A glutamate closes the chain of our target, an aldo keto reductase from Lactobacillaceae, and it sits in a largely helical site rich in acidic side chains. Let's follow a nanobody designed against that site. Every structure and binding effect you will meet was computed rather than measured.

Here is the target: MDVVEDQYSLIHREAEQELFPYLRENNISFVPFFPLASGLLTGKYTKELSFPEGDIRSENPDFKGERFERIIDKVNEVSKIAKTHDVSTAQLVLAWYMKNPDITVVIPGAKKAEQVASNAKAMQVILSNDEYDKINAIFE

And here is the starting nanobody, numbered sequentially along its chain: QVQLVESGGGLVQAEGSLRLSCLVSGDDLSSVSIGWYRQAPGKQREFVARILRDGSTYYADSVRGRFTISKDNSKKTLYLQMGSLQPEDTAVYYCRLGYYSRYWGQGTQVTVSS

Predicted complex (target, then binder):
């Protein structure tokens, strides 16, 4: 098997410690799943978020407490960079994955034509090395 | 090609100070971002500080106000000035280039005694 799929995103960086070095050493490709972290990395949520009863997100630690609030603050920083490129926050985050040397392919999902066009626009975003490093620093 | 050599670690008393150095060879330090990371026993590596190409600096909350990152492009050396050291700062410290994020040096041990 020459491809591994595992959870990886700006807020779930665990694969960087042991998995990425192993995959690189063995020429194995990596594909992240949940690259937008259930929408958290799209900029659509605010700190005032609440959930209907039974919503699966209410069980996800990423949507709770101080962790959730820190994620929102960090995403808001990324949104400022996205604005300078005239793209959405989600499109900028996808561009970060495409520039990431440890990631072979990102598959964000596309159920509607508007999502396909949006994902294609992300492919056209050119992050400078400085912008890439800033995004890394924000989420480190 | 690119090599990173950390130095300056050692044993220091709590509230003491230490300066770490990272010598970068094989590439131009002025054209890349570079940072410090650390790994305490039994824990994952964690970010400490980074200096971007434009001179902007970023720090982990746990070290903000106590540590200062800097670089000297002419000496190809990255520095970490660590003040008000606490036992929780005990770790192996590594430097890491932005473009070479998969490459780590051997690290330098910092031990803070109480």

That glutamate, E140, began with a salt bridge to the binder's R50 in CDR2, a hydrogen bond to framework Y37, and framework F47 against it. The binder's S33, L52, R53 and Y58 lined the target helix from D130 to A137. In CDR3, R102 lay near another positive charge, the target's R24.

## Candidate 1

Carrying Y99S and R102W, the modelled complex appeared less stable than the starting one. In CDR3, Y99 had lacked a steady partner and R102 had faced target R24. The variant could not be placed reliably, so contacts don't explain the loss.

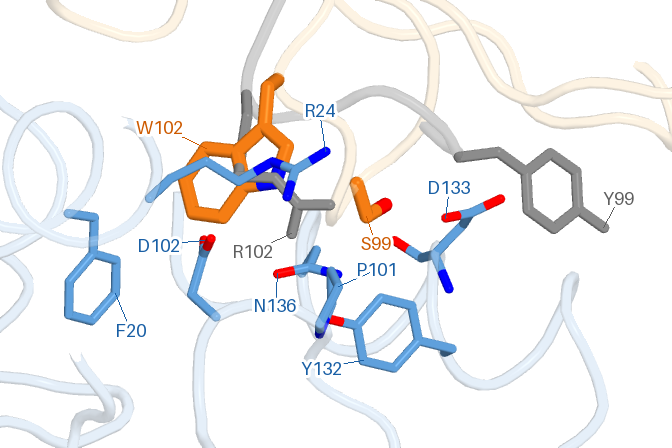
Y99S and R102W on the earlier pose, with old side chains gray, new ones orange and target residues, including R24 and D133, blue. Dashes in these pictures mark polar contacts in a single prediction; only those that persist from model to model count as bonds in the text.

## Candidate 2

The G98T, Y103Q variant was impaired in predicted binding. Neither CDR3 residue had held the target steadily, and no dependable pose emerged. Perhaps the loop needed glycine's flexibility.

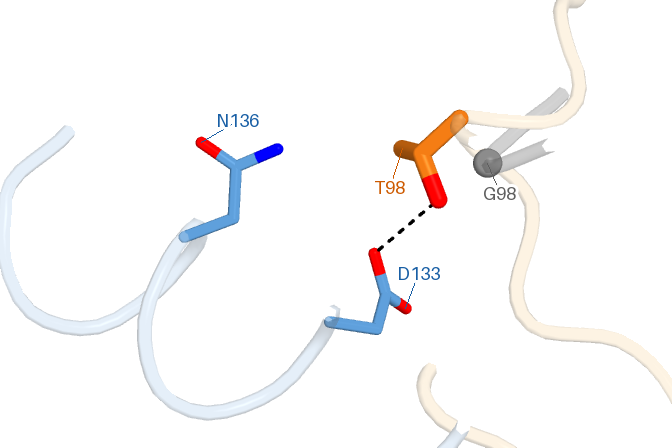
G98T beside target D133 and N136.

## Candidate 3

With L52M and S101G, computed binding was diminished. CDR2's L52 had rested on target D133 and K134, while CDR3's S101 had no regular partner. Flexible methionine may have fitted less well, though its placement was uncertain.

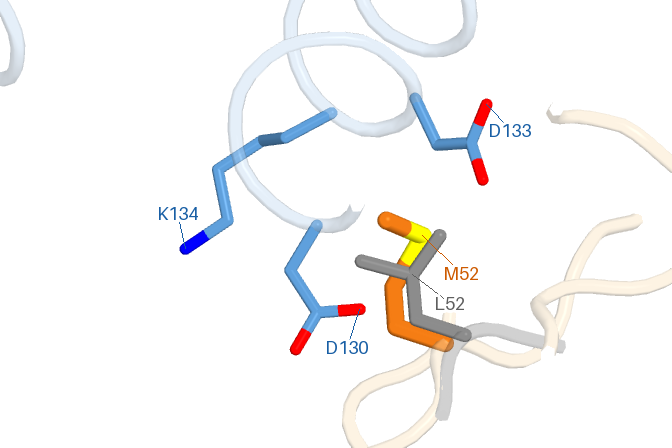
L52M near target D130, D133 and K134.

## Candidate 4

R50W and Y58I gave a complex predicted to be less stable. In CDR2, R50 had paired with target E140, and Y58 had leaned on target A137. The new arrangement was unclear, but tryptophan cannot form that salt bridge, a plausible cost.

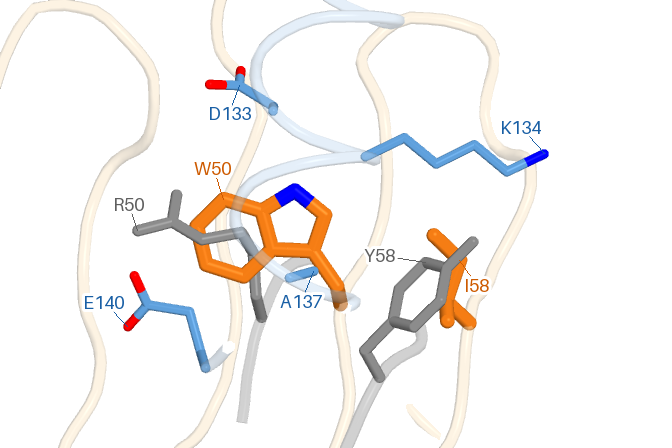
R50W and Y58I with target A137 and E140.

## Candidate 5

The Y100S, R102Q variant showed improved predicted binding and became the best design so far. Y100 had made no steady contact; now S100 and Q102 both grazed target R24, without the arginine's like charge. The binder's Y99 gained a hydrogen bond to target E140, while R53 stopped packing against target D130. Less repulsion or a resettled CDR3 could explain the gain, but we can't credit either mutation alone.

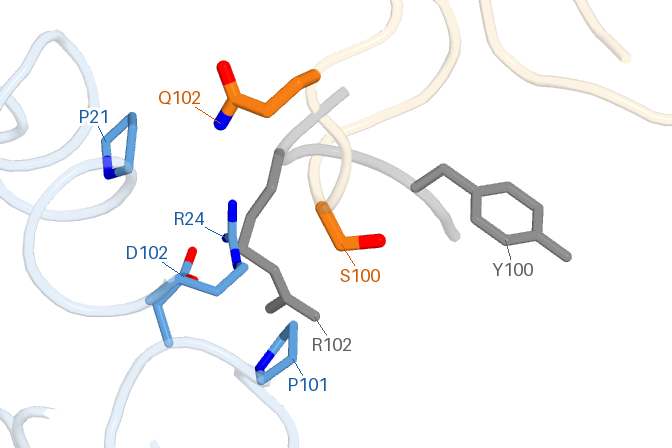
Y100S and R102Q near target P21, R24, P101 and D102.

## Candidate 6

With Y99L and S100Y, expected binding fell sharply. Y99 had lain against target D133, N136 and E140, hydrogen bonding to E140 and the A137 backbone. Leucine's side chain cannot make such bonds, and tyrosine restored bulk where S100 had brushed target R24. Either might explain why no convincing pose formed.

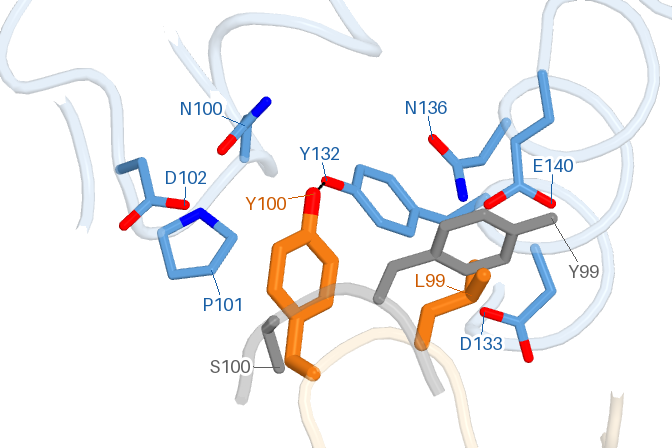
Y99L and S100Y with target D102, D133, N136 and E140.

## Candidate 7

Carrying L52N and Y99R, the modelled complex appeared far less stable than the best design so far, and its geometry was unresolved. Both original residues had pressed on target D133. You might expect arginine to suit this acidic patch, but added charge apparently couldn't make up for the lost leucine and tyrosine.

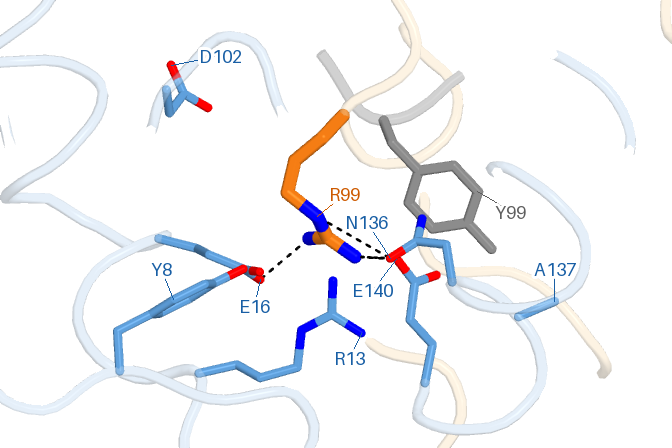
Y99R with target E16, D102, N136 and E140.

## Candidate 8

The S33T, Y58G variant was greatly improved in predicted binding, and both mutations were carried forward. In CDR1, S33 had only skimmed target D133; threonine hydrogen bonded to it, perhaps because branching steadied the hydroxyl. Glycine gave up Y58's contacts with target A137 and I138.

Elsewhere, the binder's R45, R50 and R53 gained packing on target Q17, E140 and N129, respectively. Its Y37 let go of E140, and Y99 lost its bond to A137's backbone. The benefit may have come from this broader resettling.

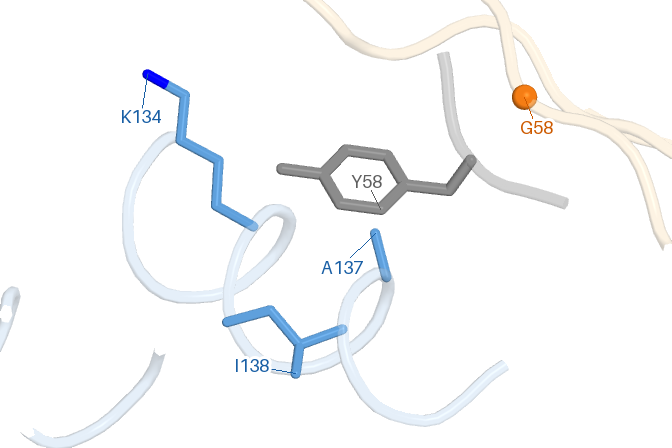
Y58G beside target K134, A137 and I138.

## Candidate 9

With T33Y and Y99K, computed binding was greatly diminished, and no trustworthy pose remained. The replaced residues had hydrogen bonded to target D133 and E140. Tyrosine may have been too large for threonine's place, and lysine offered no flat ring.

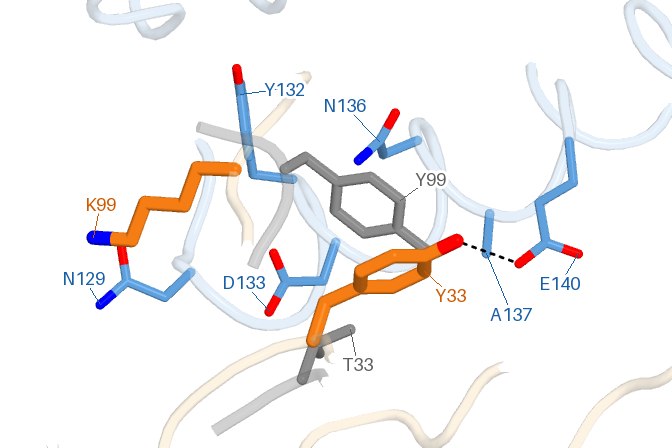
T33Y and Y99K with target D133, N136 and E140.

## Candidate 10

L52I and Y99F left the predicted complex far less stable. L52 had lightly touched target D133, K134 and A137. Phenylalanine kept Y99's ring but lacked the hydroxyl for target E140. That's a tempting explanation, but the pose was uncertain and isoleucine may also have hurt.

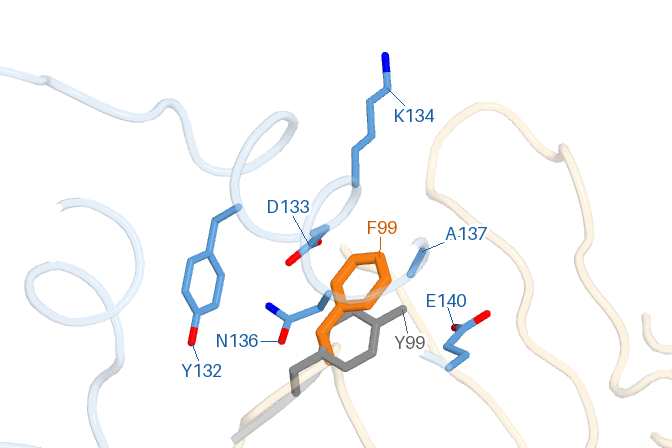
Y99F on the earlier pose, near target D133, N136 and E140.

## Candidate 11

The R50G, Y99E variant was severely impaired in modelled binding and found no clear placement. Both of target E140's polar partners were gone, and the new glutamate would probably be repelled by this acidic surface.

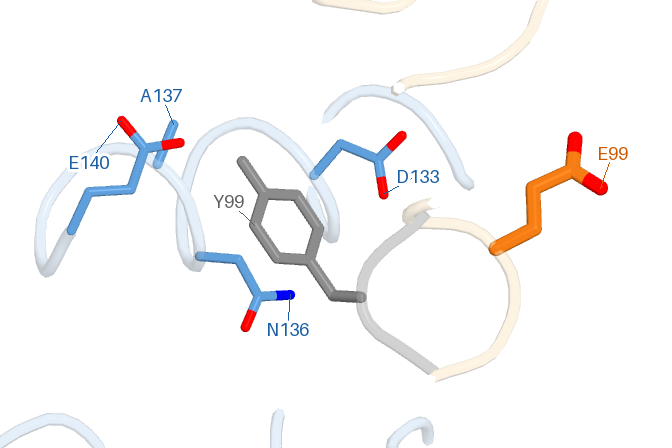
Y99E on the earlier pose, beside target D133 and E140.

## Candidate 12

With R50S and S100R, predicted binding dropped steeply, leaving the pose in doubt. Serine could not keep R50's salt bridge to target E140. Arginine may also have been unwelcome where little S100 had skirted target R24, P101 and D102.

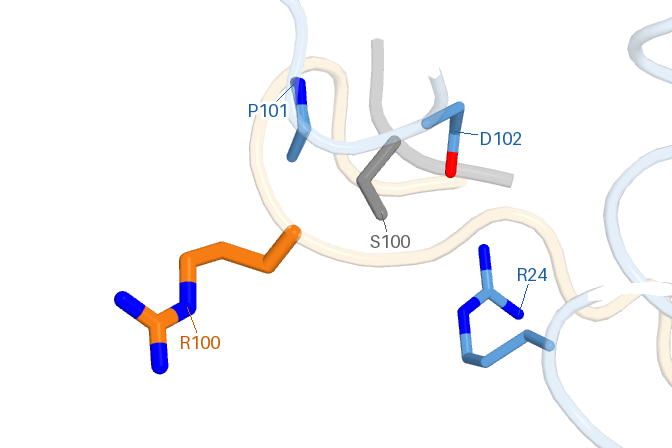
S100R on the earlier pose, near target R24, P101 and D102.

## Candidate 13

Carrying L52G and S101M, the computed complex appeared much less stable. S101 had nestled against target F20 and P21 and hydrogen bonded to R24 and D102; methionine merely grazed target P101. Glycine lost L52's light contacts, and the binder's R96 approached the like-charged target R13. New contacts from the binder's S100 and Q102 apparently didn't compensate.

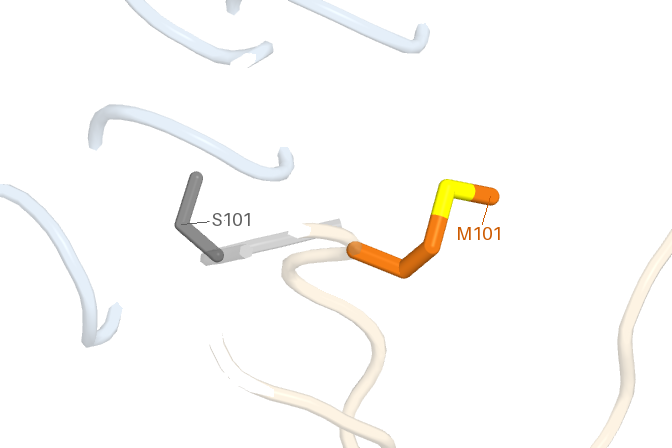
S101M with the old binder laid onto the new pose, and no target residue close enough to draw.

## Candidate 14

The S101G, Q102R, Y103G variant improved in predicted binding and became the best design so far. G101 kept only serine's backbone hydrogen bond to target D102, so that side chain seemed dispensable here. R102, like the glutamine, lay against target R24, despite their matching charges. Position 103 still had no steady contact, but framework W104 gained packing on target Q17. Perhaps the glycines let CDR3 settle more comfortably.

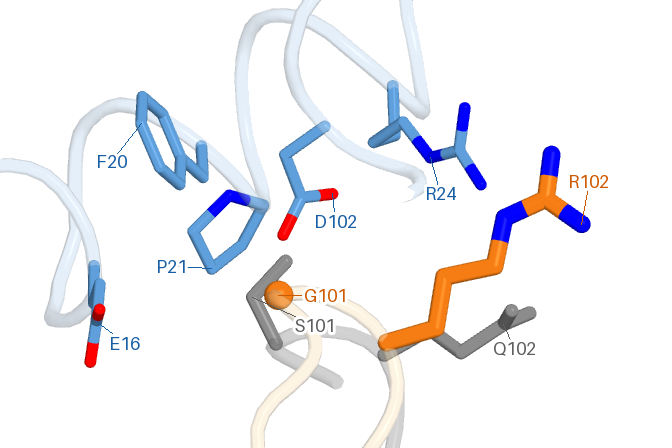
S101G and Q102R with target F20, P21, R24 and D102.

## Candidate 15

With L52I and R102Y, expected binding was greatly diminished, and the binder had no reliable placement. L52 had brushed the target helix, and R102 had rested on target R24. Isoleucine had now featured in two large losses, though never alone.

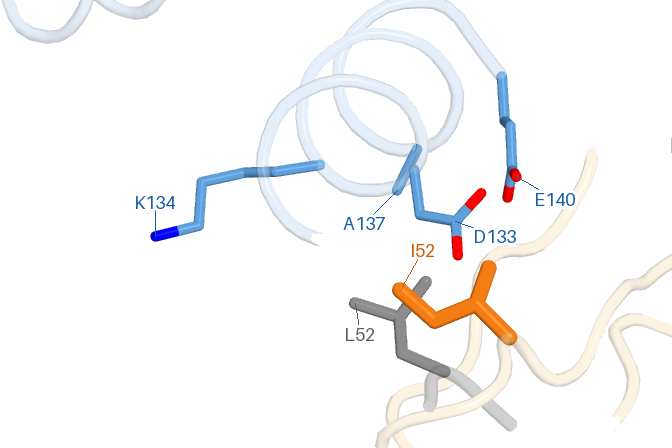
L52I near target D133, K134 and A137.

## Candidate 16

L52F and R102K made the modelled complex far less stable. Lysine kept the charge facing target R24, while phenylalanine added bulk near target D133 and K134. Without a credible pose, the cause stayed open.

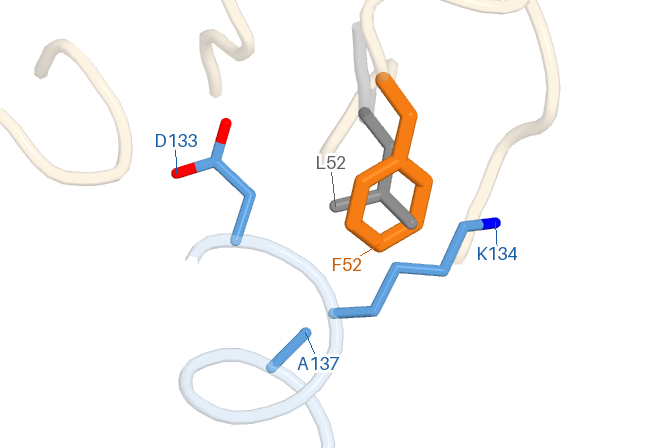
L52F beside target D133, K134 and A137.

## Candidate 17

The L52W, R53T variant was strongly impaired in predicted binding. Tryptophan packed more fully than leucine on target D133, K134 and A137, and threonine hydrogen bonded to target D130. But the binder shifted, and D133 lost both its salt bridge with R53 and its hydrogen bond with T33. Extra packing, even with new hydrogen bonds elsewhere, seemed a poor exchange.

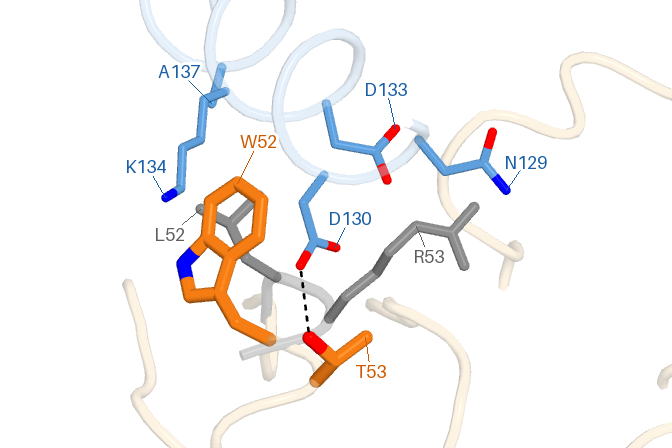
L52W and R53T with target D130, D133, K134 and A137.

## Candidate 18

With R53H and Y99T, computed binding was much diminished, and the pose was undetermined. Mostly neutral histidine would poorly replace R53's salt bridge to target D133, and threonine probably lacked Y99's reach to target E140.

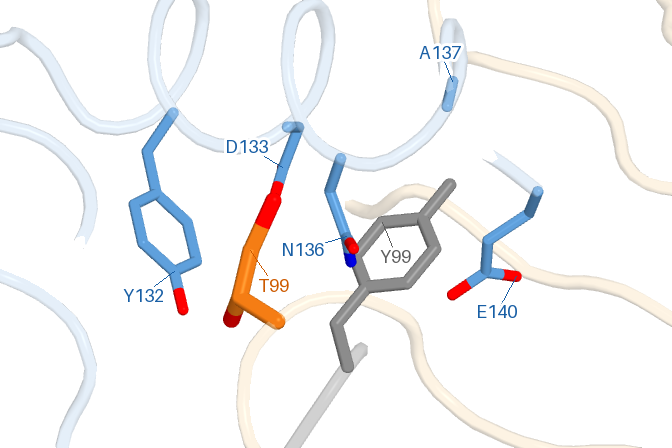
Y99T near target D133, N136 and E140.

## What this target wants

The best design overall was candidate 14, predicted to bind far better than the start. It carried S33T, Y58G, Y100S, S101G and Y103G, with R102 restored.

Here is its sequence: QVQLVESGGGLVQAEGSLRLSCLVSGDDLSSVTIGWYRQAPGKQREFVARILRDGSTGYADSVRGRFTISKDNSKKTLYLQMGSLQPEDTAVYYCRLGYSGRGWGQGTQVTVSS

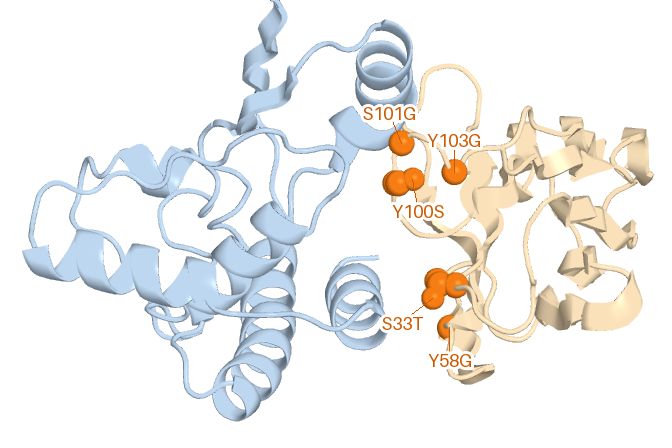
The final complex, with the target pale blue, the binder pale orange and side chains that differ from the start as orange spheres.

So what should you take away? The predictions favor giving each of the target's D133 and E140 an arginine and a hydroxyl: the binder's R53 and T33 for the first, R50 and Y99 for the second, with F47 packed alongside. Across the site, the binder's R96 paired with target E16, and framework R45 and W104 held target Q17.

They also favor leucine at binder position 52 and small residues at 58, 100, 101 and 103, with the backbone of 101 bonding to target D102. Arginine and glutamine at binder position 102 each appeared in improved designs. Because mutations always came together, single-position lessons remain inferences. Still, the predictions argue against replacing the binder's R50, L52, R53 or Y99, adding bulk at 100 or 101, or trading the polar bonds to those two acids for more packing.